# A minibinder for the NAD-binding domain of S-adenosyl-L-homocysteine hydrolase

The target was an opisthokont protein containing an S-adenosyl-L-homocysteine hydrolase NAD-binding domain, possibly represented here by just one domain. Its site comprised helices, strands and their connecting loops.

Target sequence: MAASKPAFKVADIGLAEFGRKEIIIAENEMPGLMAMREKYGPSKPLKGARIAGCLHMTIQTAVLIETLVELGAEVQWSSCNIFSTQDHAAAAIAAAGVPVYAWKGETDEEYEWCIEQVS

Starting binder: EEEEEEEEKLKNEIKQLNILKKILGALKEFKDDIDITIAPDDDDPDEIVITFRKGDQELRVTFPN

The predicted pose of the binder on its target:
Amino acid sequence: MAASKPAFKVADIGLAEFGRKEIIIAENEMPGLMAMREKYGPSKPLKGARIAGCLHMTIQTAVLIETLVELGAEVQWSSCNIFSTQDHAAAAIAAAGVPVYAWKGETDEEYEWCIEQVS
Amino acid sequence: EEEEEEEEKLKNEIKQLNILKKILGALKEFKDDIDITIAPDDDDPDEIVITFRKGDQELRVTFPN
């Protein structure tokens, strides 16, 4: 019997505070996504949606993830590339309570394991 | 160099806005309780595939990465 999956897996959860500061900067550079939060956030149009994403786990993706959550979605994420993850972005998202399985420098086996967690 | 970095950030936001708009548009048709997968196309990593599943129904939308 396989063990249950962990709530998240990132390189270093201690990077969460740094990642959070970088996300806040990125929000100021992504006015379109922030406008969507303001317009649609109160109505929670994504309530009941369960989203599994497999795209580069970067600071910009983190802004997208948190936009989806603000609109009411349940979100889980893994990276689509073993080298593209920004570990501080992954840490900040994990600290915010979103299941994320991604770190920079995954082996091919680890990469597949991460994708399986959000499948 | 600075101009190229700003252009790349704009391209990234436009791409992510398109993802969000596709999801919002699809939910008008599918109501609540939908499973959504966002990933590169298995056959073409330059394309993003969004798959919407509810029960036995499935809709796939593909667009450039």

The 65-residue binder laid its first helix across the target's helices and paired its first strand with the target's Arg50–Cys54 stretch. All structures and binding verdicts here came from computation, not experiment. Each candidate carried two binder substitutions and was compared with the current lead, initially the starting design.

## The helix face

Candidate 1 combined p.Leu17His and p.Leu24Val. Leu17 had rested on target Gly32 and Leu33, and Leu24 on target Tyr40, Pro45 and Leu46. The candidate was a much poorer predicted binder. His17 traded Leu33 for Met36, while Val24 only grazed the target, probably too short to fill its nonpolar patch.

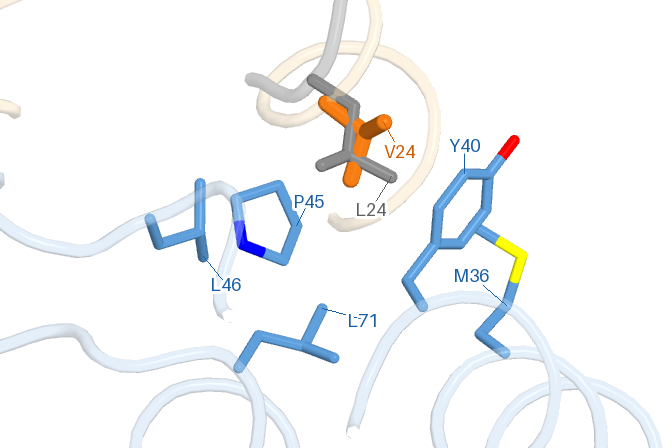
p.Leu24Val near target Tyr40, Pro45 and Leu46, with the old side chain gray, the new one orange and target residues blue. Throughout, dashed lines are the polar contacts of just the one model drawn; the discussion ignores those that don't recur across predictions.

Candidate 2 changed the same two packing leucines through p.Leu17Pro and p.Leu24Met. It underperformed in silico. Met24 kept all three partners, but Pro17 touched only target Gly32, and binder Glu13 lost its hydrogen bond to target Leu33. Proline, lacking a backbone NH, may have disturbed the helix.

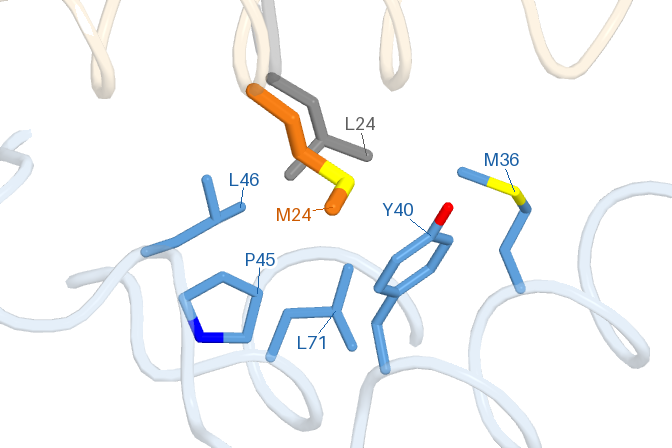
p.Leu24Met beside target Tyr40, Pro45 and Leu46.

In candidate 3, p.Leu17Gln accompanied p.Leu20Ser, replacing leucines that met target Gly32 and Leu33, and Met36 and Leu71, respectively. The pair was predicted to be strongly deleterious. Gln17 retained only Gly32 and Ser20 only Met36, suggesting that polar side chains covered this greasy surface poorly.

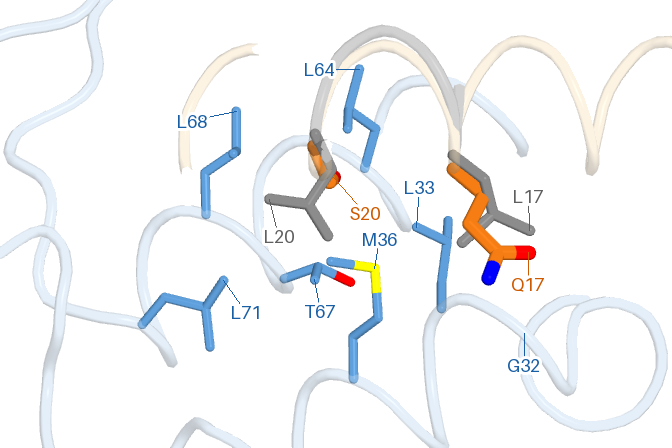
p.Leu20Ser and p.Leu17Gln near target Gly32, Leu33, Met36 and Leu71.

## The helix and its neighboring strand

Candidate 4 carried p.Leu24Tyr, at the Tyr40–Pro45–Leu46 patch of the target, and p.Ala39Ile, where alanine had brushed target Cys54 and Leu55. It was a poorer predicted binder. Ile39 settled against Cys54, but Tyr24 kept only Pro45; its ring perhaps fitted less well than leucine.

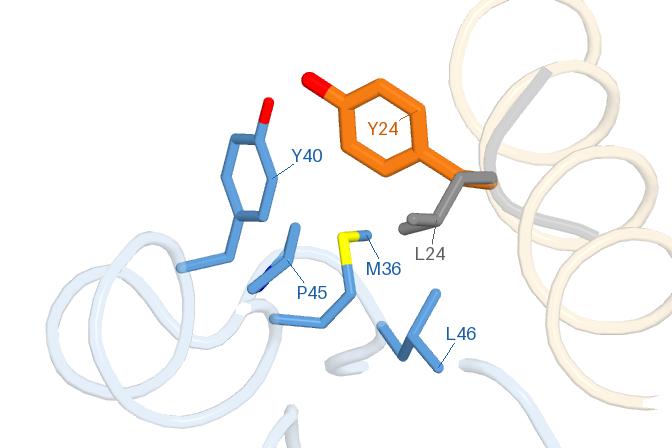
p.Leu24Tyr with target Tyr40, Pro45 and Leu46.

Candidate 5 altered that same packing leucine and lightly touching alanine with p.Leu24Glu and p.Ala39Gly. It underperformed badly in silico, and no reliable binding arrangement emerged. A charge on a nonpolar patch or a more flexible strand could have been responsible.

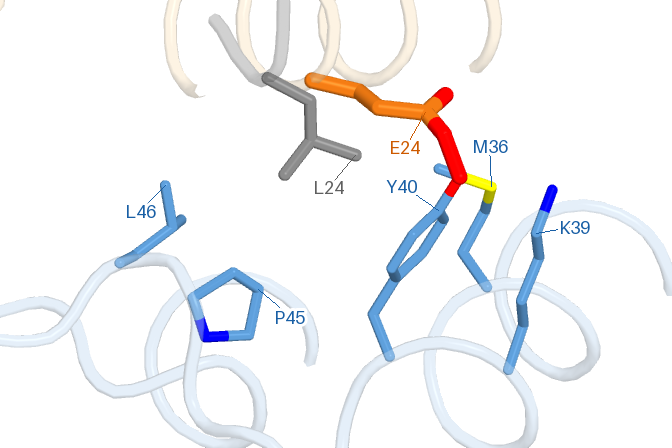
p.Leu24Glu with target Lys39, Tyr40, Pro45 and Leu46.

Candidate 6 paired p.Leu10Ile with p.Ile34Pro. Leu10 had no persistent partner, whereas Ile34 made backbone hydrogen bonds with target Gly48 and Arg50 and leaned on Ala49. This candidate outperformed in silico and became the current lead. Ile10 stayed uninvolved and Pro34 gave up those bonds, while binder Asn12 and Leu24 reached target Gln60 and Leu71, respectively. These mixed changes did not readily explain the gain.

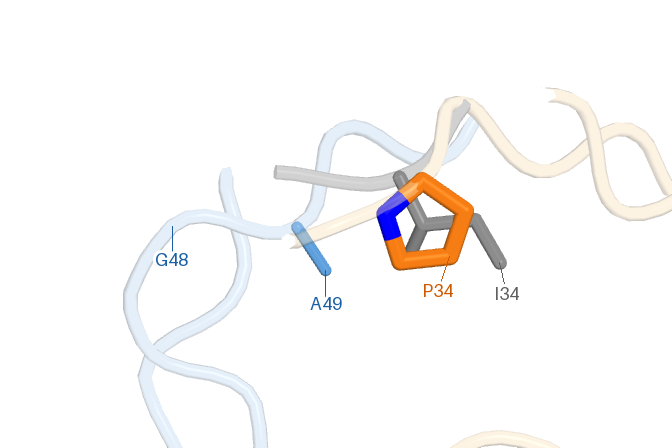
p.Ile34Pro beside target Gly48 and Ala49.

Candidate 7 introduced p.Leu20Ile and p.Ile36Trp. Leu20 had contacted target Met36 and Leu71; Ile36 had paired with the backbone of target Arg50 and Ala52 and packed against Ile51. The result was a poorer predicted binder. It docked differently, with Ile20 on target Leu46 and Ile51 and Trp36 skimming Leu55. Tryptophan's bulk plausibly disrupted the strand pairing.

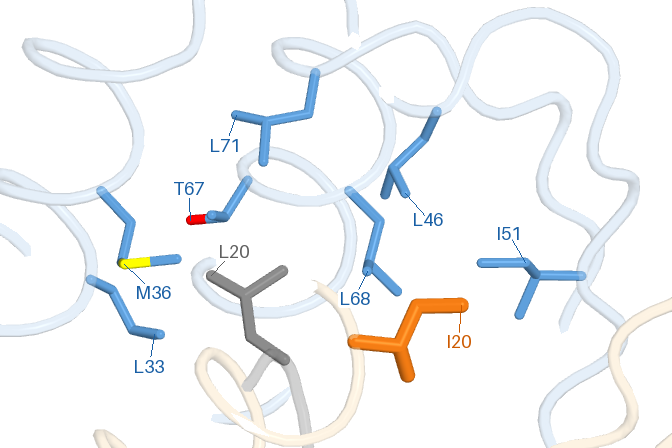
p.Leu20Ile among target Met36, Leu46, Ile51 and Leu71.

## The periphery and the strand edge

In candidate 8, p.Glu6Arg and p.Asp32Gly replaced two residues without lasting target contacts. They were predicted to be beneficial together, and this became the current lead. Neither new residue engaged the target, but binder Gln16 and Pro34 gained hydrogen bonds to the backbones of target Gln60 and Arg50, respectively. Any benefit was presumably indirect, through charge or loop flexibility.

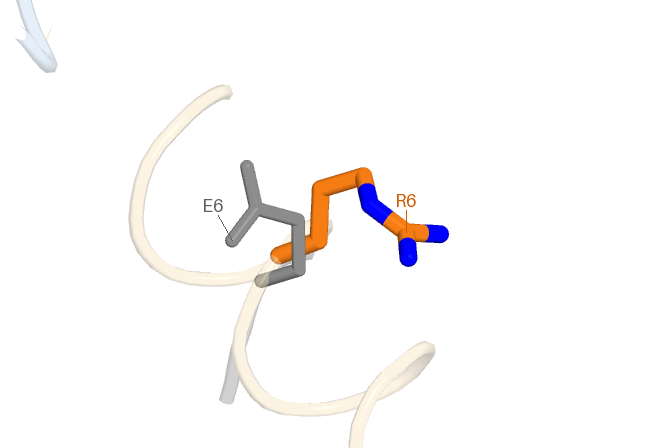
p.Glu6Arg, with no target residue close enough to draw.

Candidate 9 tested p.Asp33Gln and p.Ile38Gln. Asp33 had touched target Gly48, while Ile38 lay against target Ile51 and Leu55 and hydrogen-bonded, backbone to backbone, with Ala52 and Cys54. It was a far poorer predicted binder. The binder shifted and neither glutamine held a contact, consistent with losing a hydrophobic anchor at position 38.

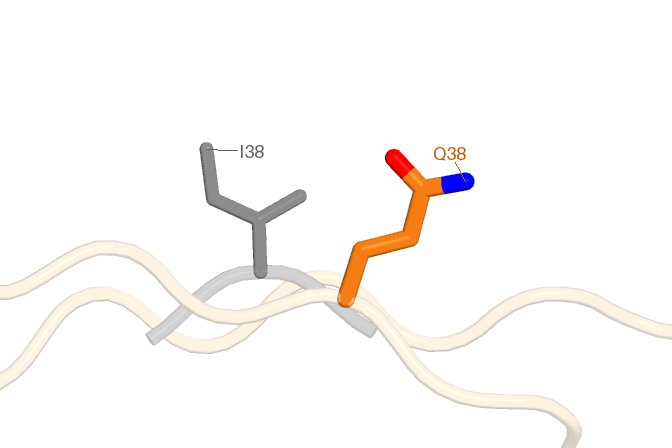
p.Ile38Gln, with the old binder laid onto the new pose and no target residue within drawing range.

## Around target Glu29 and Gln60

Candidate 10 joined p.Lys9Glu to p.Gln16Met. Lys9 had formed a salt bridge with target Glu29; Gln16 had met target Leu33 and Leu64 and hydrogen-bonded to the Gln60 backbone. The combination was predicted to be neutral, leaving the current lead in place. Glu9 faced a like charge, perhaps offset by Met16 packing against target Gln60, Thr61 and Leu64 and a new hydrogen bond from binder Asn12 to Gln60.

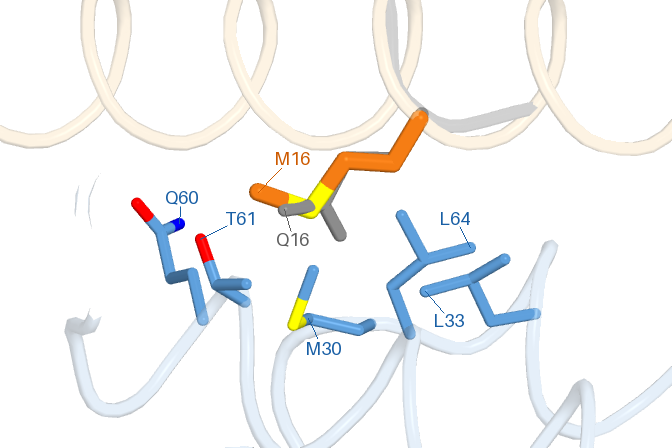
p.Gln16Met near target Gln60, Thr61 and Leu64.

Candidate 11 brought p.Lys9Asn, at the salt bridge to target Glu29, and p.Asn12Tyr, at a contact with target Gln60. It underperformed in silico. Asn9 scarcely reached Glu29 and Tyr12 merely preserved the Gln60 contact, so the lost charge pair apparently went uncompensated.

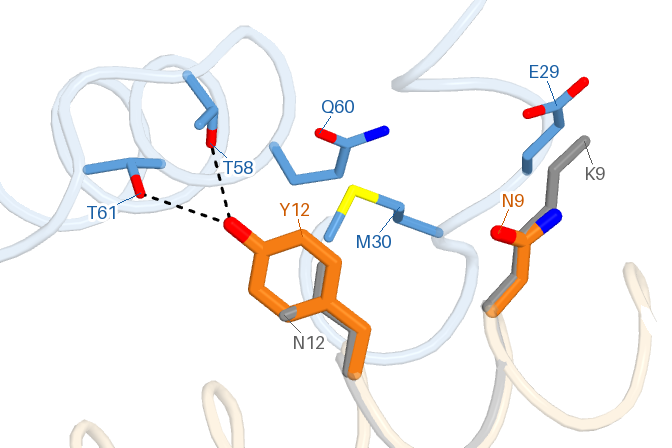
p.Asn12Tyr and p.Lys9Asn near target Glu29 and Gln60.

## The target's Pro45–Leu46 loop and adjoining helices

Candidate 12 comprised p.Ile23Ala and p.Leu27Phe. Ile23 had lightly touched target Leu46, Ile51 and Leu68, and Leu27 target Pro45 and Leu46. These substitutions were predicted to be severely deleterious. Ala23 only brushed Leu46. Phe27 contacted target Pro45, Leu46, Gly48 and Ala49, yet binder Leu20 and Leu24 both lost target Leu71, suggesting that local gains came with a less well seated helix.

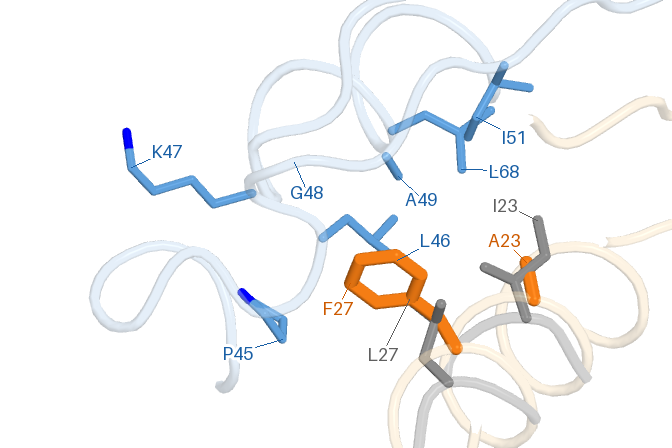
p.Leu27Phe and p.Ile23Ala near target Pro45, Leu46, Gly48 and Ala49.

Candidate 13 combined p.Leu24Asn with p.Ile36Val. Leu24 now covered target Tyr40, Pro45, Leu46 and Leu71, and Ile36 still joined the target strand at Arg50–Ala52. It proved a poorer predicted binder. Val36 preserved the strand contacts, whereas Asn24 made only glancing ones, making lost nonpolar packing the likelier cause.

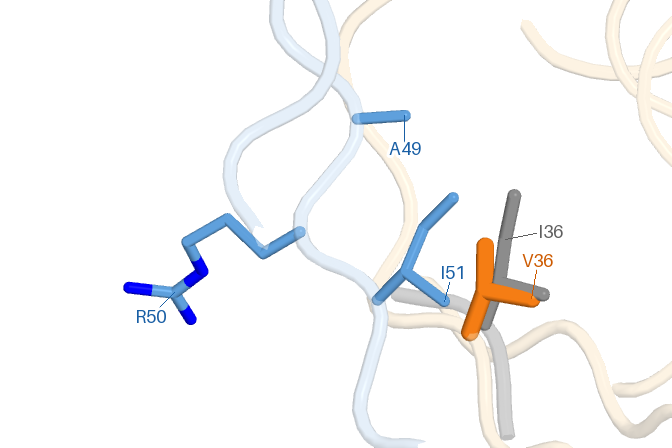
p.Ile36Val against target Ala49, Arg50 and Ile51.

Candidate 14 carried p.Leu17Phe, over target Gly32 and Leu33, and p.Leu27Asp, where leucine had skirted target Pro45 and Leu46. It greatly underperformed in silico. Phe17 exchanged Leu33 for Met36, Asp27 pressed a charge against Leu46, and binder Glu13 and Gln16 lost hydrogen bonds to target Leu33 and Gln60. Either substitution might have unsettled the helix.

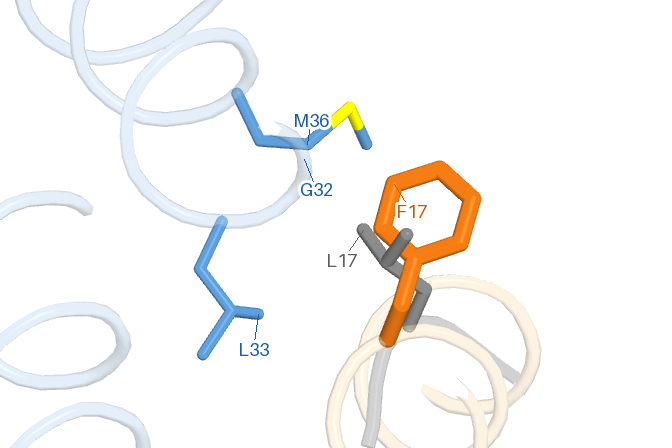
p.Leu17Phe with target Gly32, Leu33 and Met36.

## Along the helix and strand

Candidate 15 paired p.Leu20Ile with p.Pro34Val. Leu20 had lain on target Met36 and Leu71, and Pro34 had a backbone hydrogen bond to target Arg50. A better predicted binder, it became the current lead. Ile20 met target Met36 and Leu64, while Val34 paired with both Gly48 and Arg50 and packed against Ala49. Binder Lys9 and Asn12 also gained hydrogen bonds with target Gln60. Restoring a backbone NH at position 34 likely helped, though neither substitution was isolated. The result also cast suspicion on tryptophan in candidate 7, which shared Ile20.

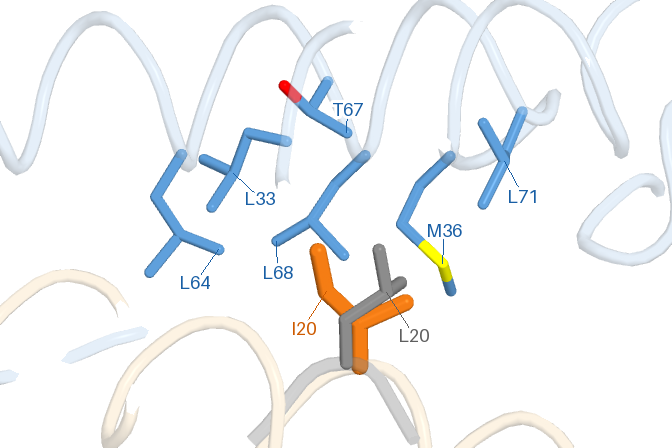
p.Leu20Ile near target Met36, Leu64 and Leu71.

Candidate 16 tested p.Lys9Glu with p.Glu13Leu. Lys9 had engaged target Glu29 and Gln60; Glu13 had touched target Met30 and Leu33 and hydrogen-bonded to the backbone of Gly32 and Leu33. The pair was predicted to be highly deleterious. Glu9 again faced Glu29, and Leu13 retained only Met30. Since Glu9 had been tolerated in candidate 10, albeit with another partner, losing the Glu13 hydrogen bonds probably mattered.

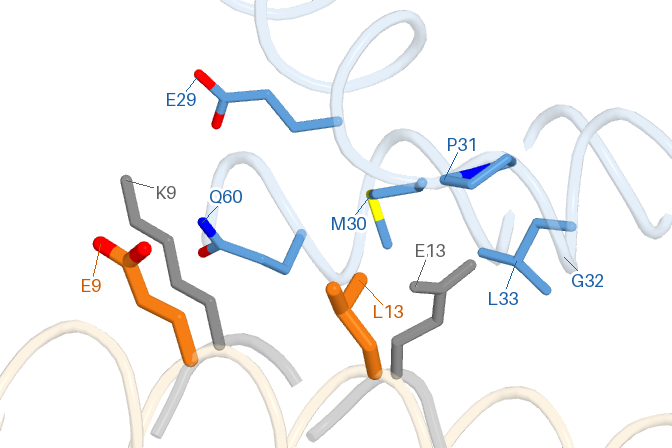
p.Glu13Leu and p.Lys9Glu near target Glu29, Met30, Gly32 and Leu33.

Candidate 17 combined p.Glu13Asn, at those backbone hydrogen bonds, with p.Ile38Thr, at the contact with target Ile51 and Leu55. It was a much poorer predicted binder. It adopted another orientation in which neither new residue kept a partner, perhaps because two anchors were weakened at once.

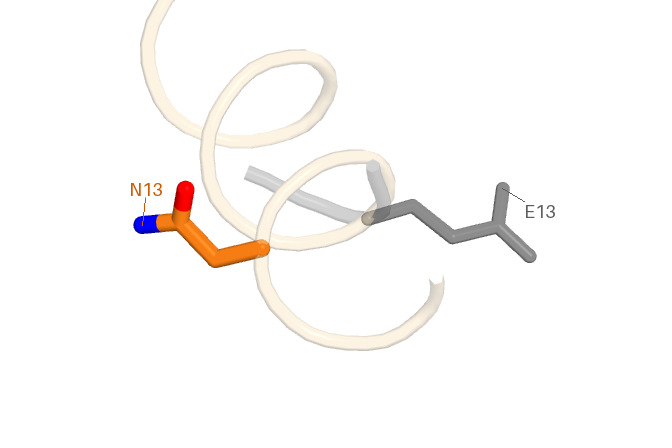
p.Glu13Asn, with the old binder laid onto the new pose and no target residue near enough to show.

## What this target wanted from a binder

Candidate 15 was the best overall, a far better predicted binder than the start, with a confidently modelled interface. It carried p.Glu6Arg, p.Leu10Ile, p.Leu20Ile, p.Asp32Gly and p.Ile34Val.

Final binder: EEEEEREEKIKNEIKQLNIIKKILGALKEFKGDVDITIAPDDDDPDEIVITFRKGDQELRVTFPN

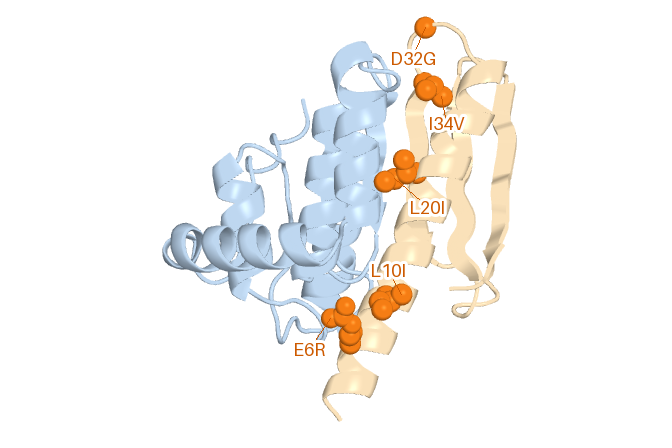
The final complex, with the target pale blue, the binder pale orange and side chains differing from the start as orange spheres.

The predictions favored an aliphatic helix face on the binder: Leu17 over target Gly32, Leu33 and Met36, Ile20 against Met36 and Leu64, and Leu24 and Leu27 at the Leu46 patch. They also favored binder Glu13, whose carboxylate could accept hydrogen bonds from the target backbone at Gly32 and Leu33. Binder Lys9, Asn12 and Gln16 supplied polar contacts around target Glu29 and Gln60, with more apparent room for change.

On the binder strand, the preferred arrangement used β-branched, nonpolar Val34, Ile36 and Ile38 to pair with the target backbone and cover Ala49, Ile51 and Leu55, with Asp35 forming a salt bridge to target Arg50.

Although substitutions always came in pairs, the predictions argued against polar residues at binder positions 17, 20, 24, 27 and 38, aromatic rings at 17, 24, 27 and 36, proline at 17, a shorter side chain at 24, and replacing Glu13.